User: What surface of the target does this minibinder cover? The target is an MpsC domain-containing protein of a Na+-translocating membrane potential-generating system from Eubacteriales, or possibly one domain of it.

Target: MMRIGKIEKPTFEQFKQHFLTTVCDITGQTPATDTNWVEIGDSETRERIIKEFVRKMEQQYTLEIVLKSPLNNKSGTIEGVVGELYHIFSTMFLVEVINSKIRTGERRLEI

Starting binder: SLERQRARAEARMEKLIARLDAGEETDDLMREINRNLKLSVELKMAFGKAQNGGRDNYFHFEVRSKLLV

Modelled complex:
């Protein structure tokens, strides 16, 4: 439905699966999504998960994501963390969809 | 309710994008799109705050969109 060229916005489930795959790649485990984020590993491991996940999303969806706050100590469950990430990602994807339709650079949206 | 306000903002955004798809690229349309986007973000933040007993528990991302072409 929503796309930038041939790139479709992932569903939440697809986005969550990408995140869980990254967790598994780094930790060797696939925790239940109601597991608390801080229980996944130490701070360094969680930071590595976030950096690798962001890198994959930037590459796959042709985005630039600049994190302003560390996520390795974010409170909440994995599901909650992924949900908040998806909200921001979806908003940014929507901005890029709109910007891809703009013919004049002066009118580009930024958030 | 906050949920109804969110649904209206989403429906309005779809209509605004359709005008852009139809070729309308005016300052008025861009201002309406920007206003509705900011409203949608604010409504999501207000909804999450209400669910957390008034505490602000959101990530602080700054995500800048770029065309990586």
């Amino acid at each position: 439905m929503m796309r930038i060229g041939k790139i479709e916005k992932p569903t939440f489930e697809q986005f969550k699966q990408h995140f869980l795959t990254t967790v598994c790649d780094i930790t060797g485990q696939t925790p239940a999504t109601d597991t608390n984020w801080v229980e996944i590993g130490d701070s360094e491991t969680r930071e590595r998960i976030i950096k690798e996940f962001v890198r994959k999303m930037e590459q796959q969806y042709t985005l630039e994501i600049v994190l302003k706050s560390p996520l390795n100590n974010k409170s909440g469950t994995i599901e909650g963390v992924v949900g908040e990430l998806y909200h921001i990602f979806s908003t940014m994807f929507l901005v890029e969809v709109i910007n891809s339709k703009i013919r004049t650079g002066e009118r580009r949206l930024e958030i | 309710s906050l949920e109804r306000q969110r649904a209206r903002a989403e429906a309005r955004m779809e209509k605004l994008i359709a005008r852009l798809d139809a070729g309308e690229e005016t300052d008025d349309l861009m201002r309406e799109i920007n206003r509705n986007l900011k409203l949608s973000v604010e409504l999501k933040m207000a909804f999450g705050k209400a669910q957390n007993g008034g505490r602000d528990n959101y990530f602080h991302f700054e995500v800048r969109s770029k065309l990586l072409v």

Expert: It covers a largely helical stretch of hydrophobic side chains, along with neighboring loops that carry several positive charges. All structures and binding effects here are predictions and may be mistaken.

User: What happens when the binder takes Glu25 to Tyr, Thr26 to Tyr and Arg64 to Tyr?

Expert: The variant is computed to be unfavorable against the start. Binder Glu25 forms salt bridges with target Arg103 and Arg107, which tyrosine cannot replace, while the other two positions scarcely reach the target. Losing the charge may matter, but the variant cannot be placed reliably, so its contacts are unknown.

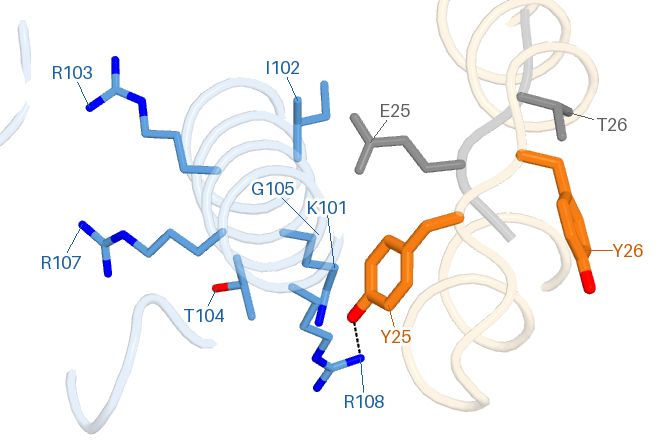
Glu25 to Tyr and Thr26 to Tyr, with old side chains gray, new ones orange and target residues, including Arg103 and Arg107, blue. Only one of the repeated predictions is pictured each time, with dashes for its possible hydrogen bonds; only those that persist from model to model count as bonds in the text.

User: What about Leu20 to Glu, Lys44 to Leu and Arg64 to Leu?

Expert: These edits are also computed to be unfavorable. In the start, binder Leu20 rests against target Lys101, and binder Lys44 against target His87. With no dependable model of the new complex, the cause stays open.

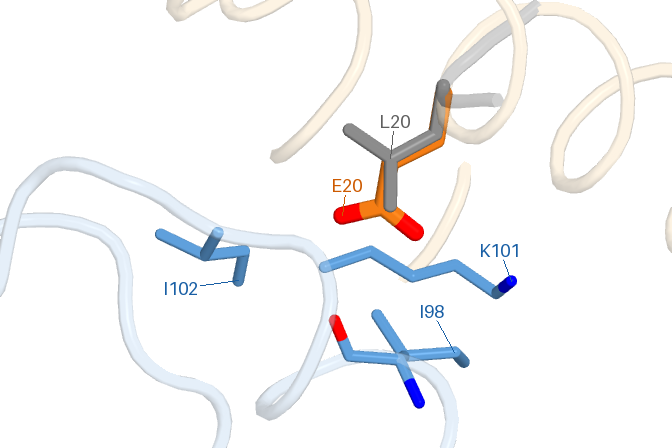
Leu20 to Glu near target Ile98 and Lys101, with the variant laid onto the earlier pose.

User: And Asn34 to Ser with Ser65 to Met?

Expert: The pair is computed to be neutral, so the start remains the best design so far. Binder residue 34 grazes target Leu109 either way. Met65 trades serine's contact with target Glu96 for target Leu63, Phe89, Met92 and Phe93, a hydrophobic match that brings no evident gain.

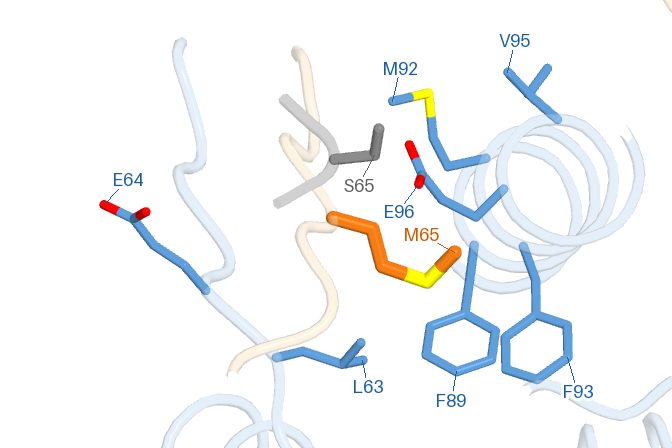
Ser65 to Met among target Leu63, Phe89, Met92, Phe93 and Glu96.

User: How do Ser40 to Ile, Gly48 to Phe and Arg64 to Pro fare?

Expert: Together they are computed to be favorable, and all three carry forward. Binder Phe48 lies against target Glu84 and His87, where glycine has no lasting contact. Pro64 meets target Met92, and Ile40 brushes target Leu94. Added packing plausibly helps, but the binder also shifts, and no single edit can take the credit.

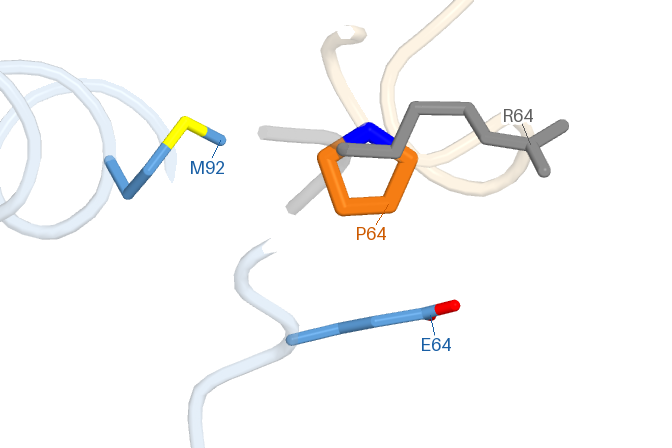
Arg64 to Pro beside target Glu64 and Met92.

User: What does Phe48 to Ile do?

Expert: It is computed to be neutral, and Phe48 stays. Isoleucine keeps the contact with target Glu84 but loses target His87, which binder Phe47 picks up. The ring at 48 therefore seems dispensable here.

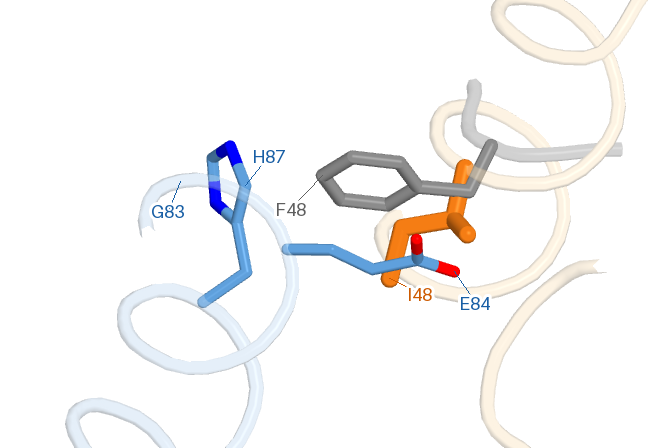
Phe48 to Ile beside target Glu84 and His87.

User: What about Tyr58 to Phe with Val69 to Met?

Expert: This variant is computed to be about level with the best design so far and is set aside. Binder Tyr58 touches target Leu71 and Lys74, whereas phenylalanine reaches a wider patch including target Trp37 and Val81. Met69 has no steady partner. Packing lost at target Leu94, Val95 and Ile98 may offset the gain.

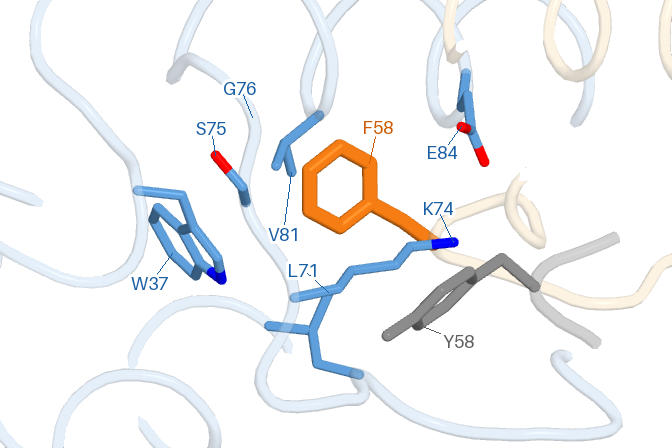
Tyr58 to Phe near target Trp37, Leu71, Lys74 and Val81.

User: And Thr26 to Gly with Phe48 to Arg?

Expert: That combination is computed to be strongly unfavorable. Binder Arg48 gains a salt bridge to target Glu84 but gives up the ring's packing there and on target His87. Binder residue 26 only skims target Arg107 before and after, though glycine could loosen its loop. Either edit may be responsible.

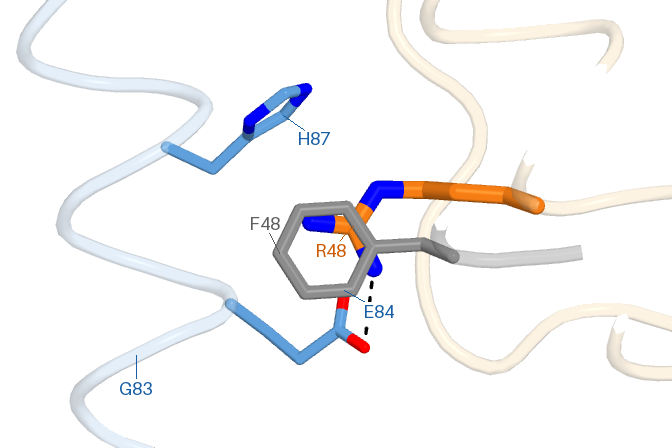
Phe48 to Arg beside target Glu84 and His87.

User: What comes of Val69 to Glu?

Expert: The edit is computed to be favorable and joins the best design so far. Its own contacts do not explain why: valine lightly touches target Arg107, Arg108 and Leu109, and glutamate holds nothing steadily. Elsewhere, binder Glu25 gains packing on target Ile102 and hydrogen bonds to target Thr104, so the benefit may be indirect.

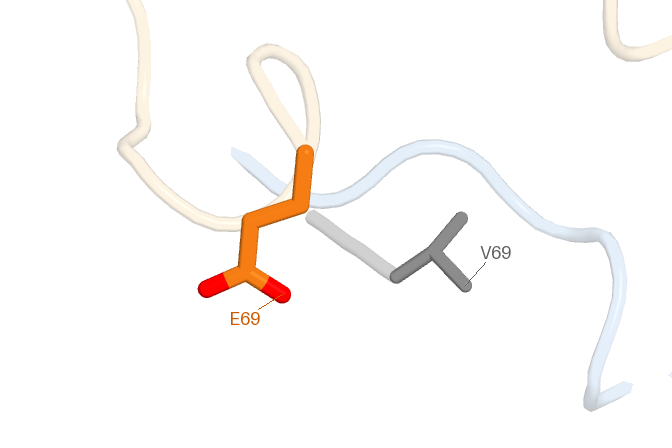
Val69 to Glu, with the old binder laid onto the new pose and no target residue near enough to draw.

User: How about Phe48 to Lys, Phe61 to Tyr and Pro64 to Tyr?

Expert: The net effect is computed to be neutral, and none is kept. In a shifted pose, binder Lys48 swaps packing for a salt bridge with target Glu84, and residue 61 loses its hold on target Ile88, Thr91 and Met92. Binder Tyr64, unlike the nearly detached proline, settles against target His87, Ile88 and Thr91 and adds hydrogen bonds. Gains and losses may cancel.

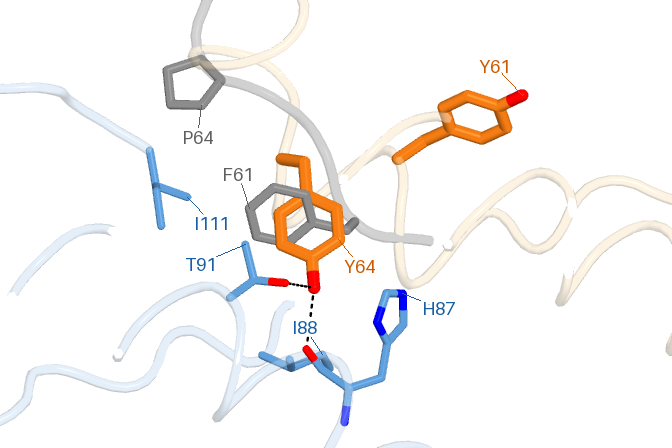
Pro64 to Tyr and Phe61 to Tyr near target His87, Ile88 and Thr91, with the old binder laid onto the new pose.

User: What if Tyr58 to Phe comes with His60 to Arg?

Expert: This pairing is computed to be unfavorable. Binder Phe58 again spreads toward target Trp37 and Val81, and Arg60 gains a backbone hydrogen bond with target Lys68. However, binder Glu25 loses its salt bridge to target Arg107, which may outweigh those additions.

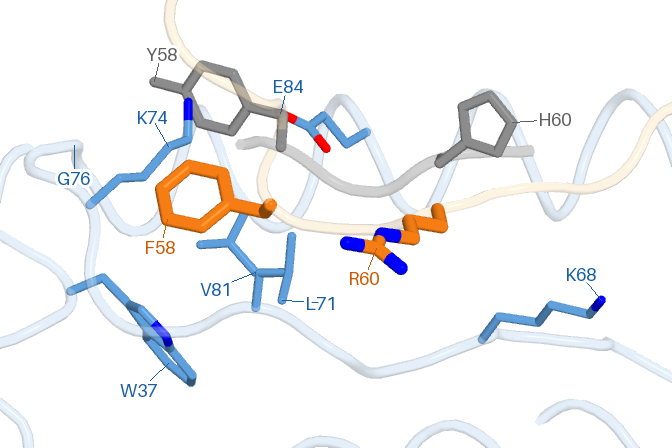
Tyr58 to Phe and His60 to Arg near target Trp37, Lys68, Lys74 and Val81.

User: And Glu25 to Asp with Glu62 to Lys?

Expert: They are computed to be unfavorable by a wide margin. Binder Glu25 hydrogen-bonds to target Arg103 and Thr104 and pairs with target Arg107, while the shorter aspartate hardly reaches that loop. Binder Lys62 reverses a charge and loses the salt bridge to target Lys68. The pose moves, and both losses could contribute.

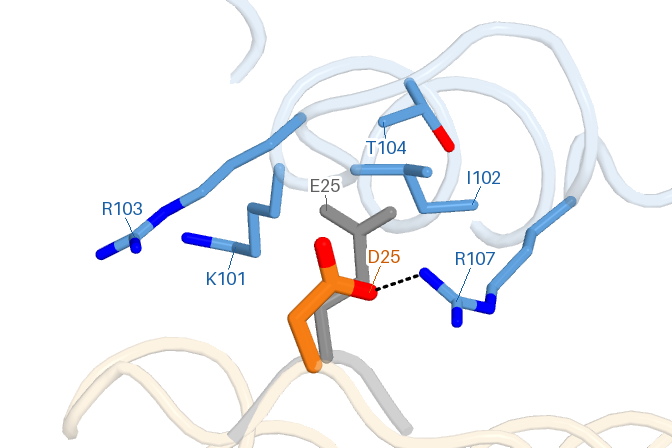
Glu25 to Asp beside target Arg103, Thr104 and Arg107.

User: What do Glu25 to Ala and Phe59 to Pro give?

Expert: The result is computed to be unfavorable. Alanine keeps none of glutamate's polar network, and binder Asp27 and Met30 also let go of target Arg107. As the binder shifts, its residue 59 leaves target Glu84 and Ile88 for target Val66, so two sites are disturbed at once.

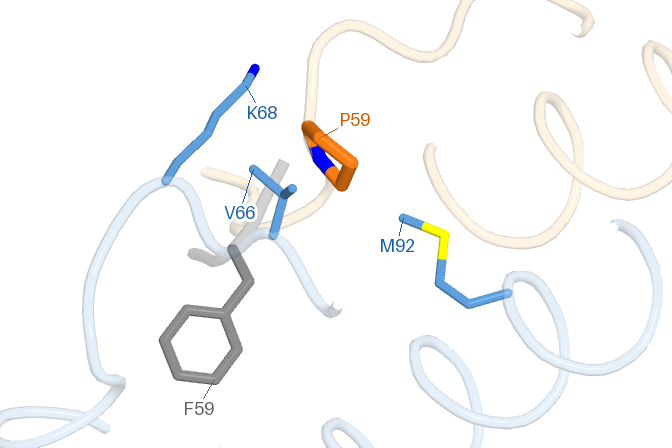
Phe59 to Pro near target Val66 and Lys68, with the old binder laid onto the new pose.

User: How about Asp21 to Phe, Glu25 to Asp and Ile33 to Asn?

Expert: This set is computed to be strongly unfavorable. No trustworthy pose emerges, so any reason rests on the old contacts. The edits remove the acid paired with target Lys101, shorten the one reaching target Arg107, and put a polar group where isoleucine meets target Ile98.

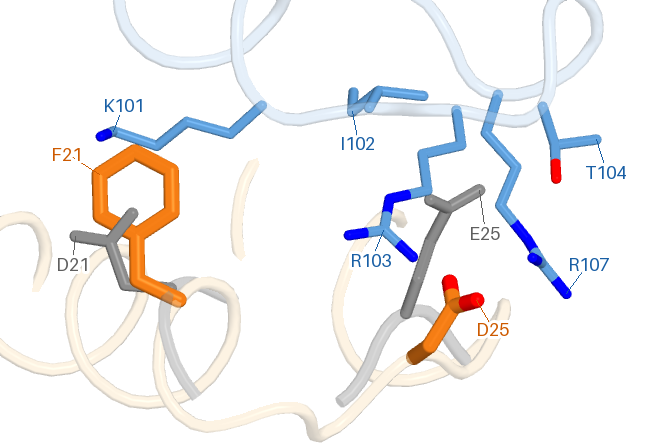
Glu25 to Asp and Asp21 to Phe near target Lys101, Arg103 and Arg107, with the variant laid onto the earlier pose.

User: What about Lys44 to Asn with Pro64 to Tyr?

Expert: The two are computed to be favorable, and both enter the best design so far. Binder Asn44 still touches target His87 but drops lysine's hydrogen bonds to it and to target Thr91. Where proline only grazes the target's tail, Tyr64 lies on target Ile88 and Thr91. The pose shifts, and binder Arg6 hydrogen-bonds to target His87. The ring's coverage may help, though neither edit is tested alone.

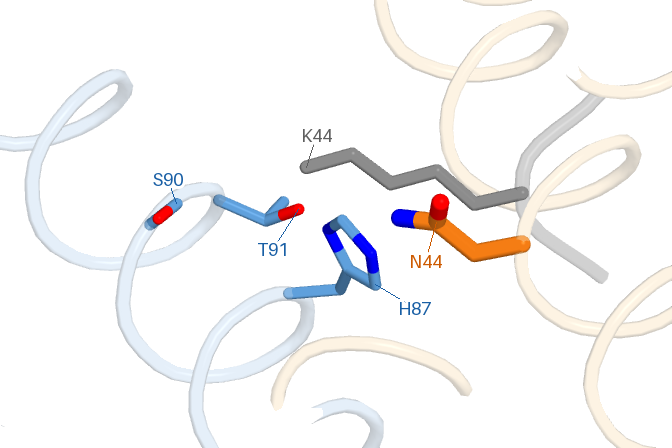
Lys44 to Asn beside target His87, Ser90 and Thr91.

User: What does Lys66 to Tyr do?

Expert: It is computed to be unfavorable. Binder Lys66 leans on target Ile111, while tyrosine finds no stable partner. Binder Glu25 also loses contacts with target Ile102 and Arg103, suggesting that the disturbance spreads beyond the edited site.

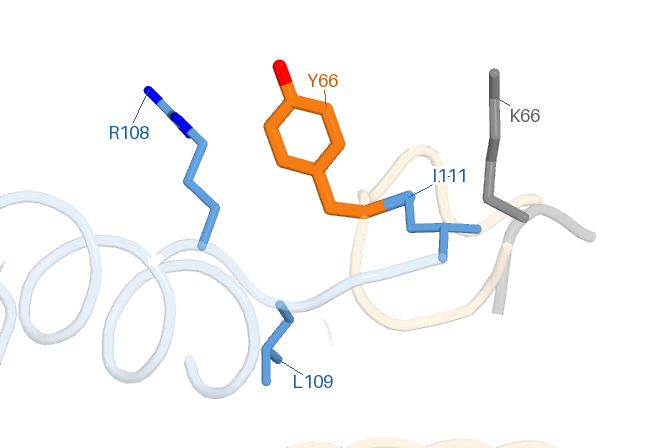
Lys66 to Tyr near target Leu109 and Ile111, with the old binder laid onto the new pose.

User: And Asn44 to Gly, Asn52 to Asp and Tyr64 to Val?

Expert: Taken together, they are computed to be unfavorable. Binder Asp52 turns a hydrogen bond with target Lys74 into a salt bridge, but sits near the like charge of target Glu84. The pose shifts, Gly44 nearly loses target His87, and Val64 loses target Ile88 and Thr91. Repulsion and thinner packing are both plausible costs.

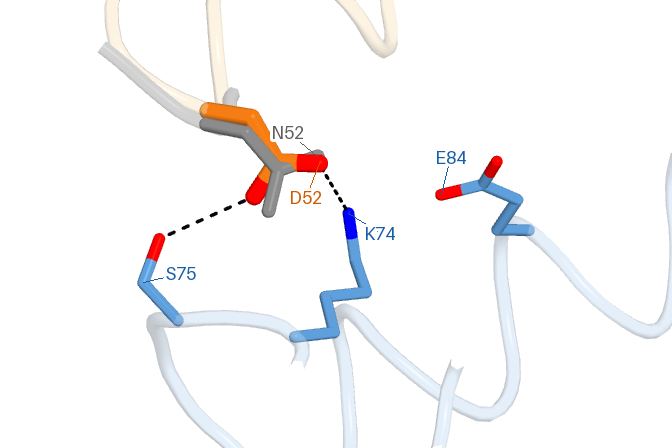
Asn52 to Asp beside target Lys74, Ser75 and Glu84.

User: How does Glu62 to Trp fare?

Expert: Tryptophan there is computed to be unfavorable. Both side chains rest on target Val66 and Lys68, but the backbone hydrogen bond to Val66 disappears. The bulky ring may keep the two backbones from lining up.

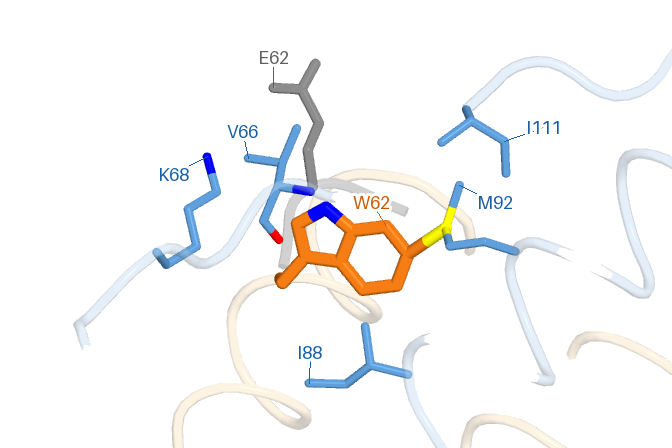
Glu62 to Trp near target Val66 and Lys68, with the old binder laid onto the new pose.

User: What about Ile17 to Val with Phe59 to Trp?

Expert: The variant is computed to be unfavorable. The smaller Val17 keeps target Lys101 but loses target Ile98. Binder Phe59 nestles among target Ile50, Val81 and Leu85, whereas tryptophan lies against target Ser69, Pro70 and Glu84, perhaps because it is too large for that hydrophobic site.

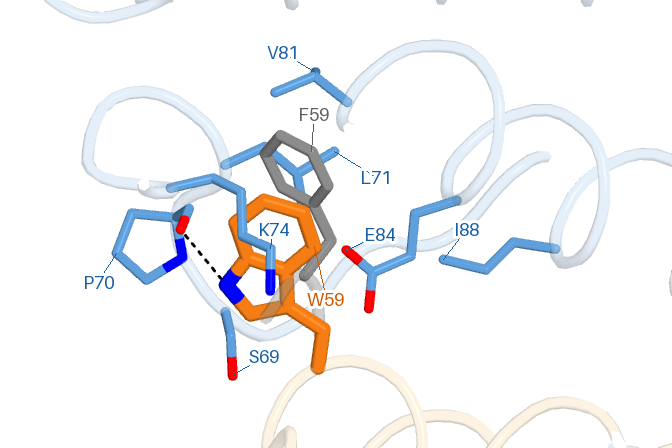
Phe59 to Trp near target Ser69, Pro70, Val81 and Glu84.

User: Which design comes out best overall?

Expert: It is the one carrying Ser40 to Ile, Lys44 to Asn, Gly48 to Phe, Arg64 to Tyr and Val69 to Glu. It is computed to be far more favorable than the start, and its interface is predicted with confidence.

Final binder: SLERQRARAEARMEKLIARLDAGEETDDLMREINRNLKLIVELNMAFFKAQNGGRDNYFHFEVYSKLLE

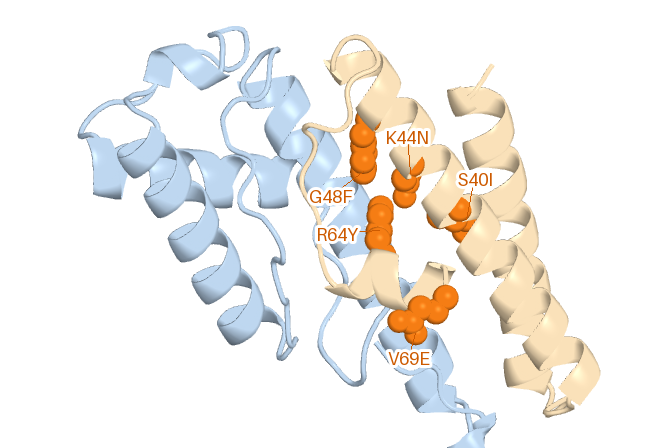
The whole final complex, with the target pale blue, the binder pale orange and side chains that differ from the start as orange spheres.

User: So what does this target want from a binder?

Expert: The predictions favor acids facing its basic patch: binder Asp21 at target Lys101, Asp27 at target Arg107, and Glu25 reaching target Arg103, Thr104 and Arg107. Every variant replacing Glu25 fares worse, even with aspartate, though each includes other edits. Glutamate is also favored at binder position 69, without a steady contact.

They also favor hydrophobic coverage. Binder Met13, Ile17, Ile33 and Leu37 cover target Leu94, Val95 and Ile98. Binder Phe48 and Tyr64 cover the helix around target Ile88, with isoleucine an apparent alternative at 48. Binder Phe59 and Phe61 sit around target Leu85, while binder residues 60 and 62 pair with the target's backbone.

The predictions argue against shortening the acid at binder position 25, placing tryptophan at 62 or tyrosine at 66, and, less certainly, proline or tryptophan at 59. Variants that gain a salt bridge at 48 or 52 while giving up packing show no predicted benefit.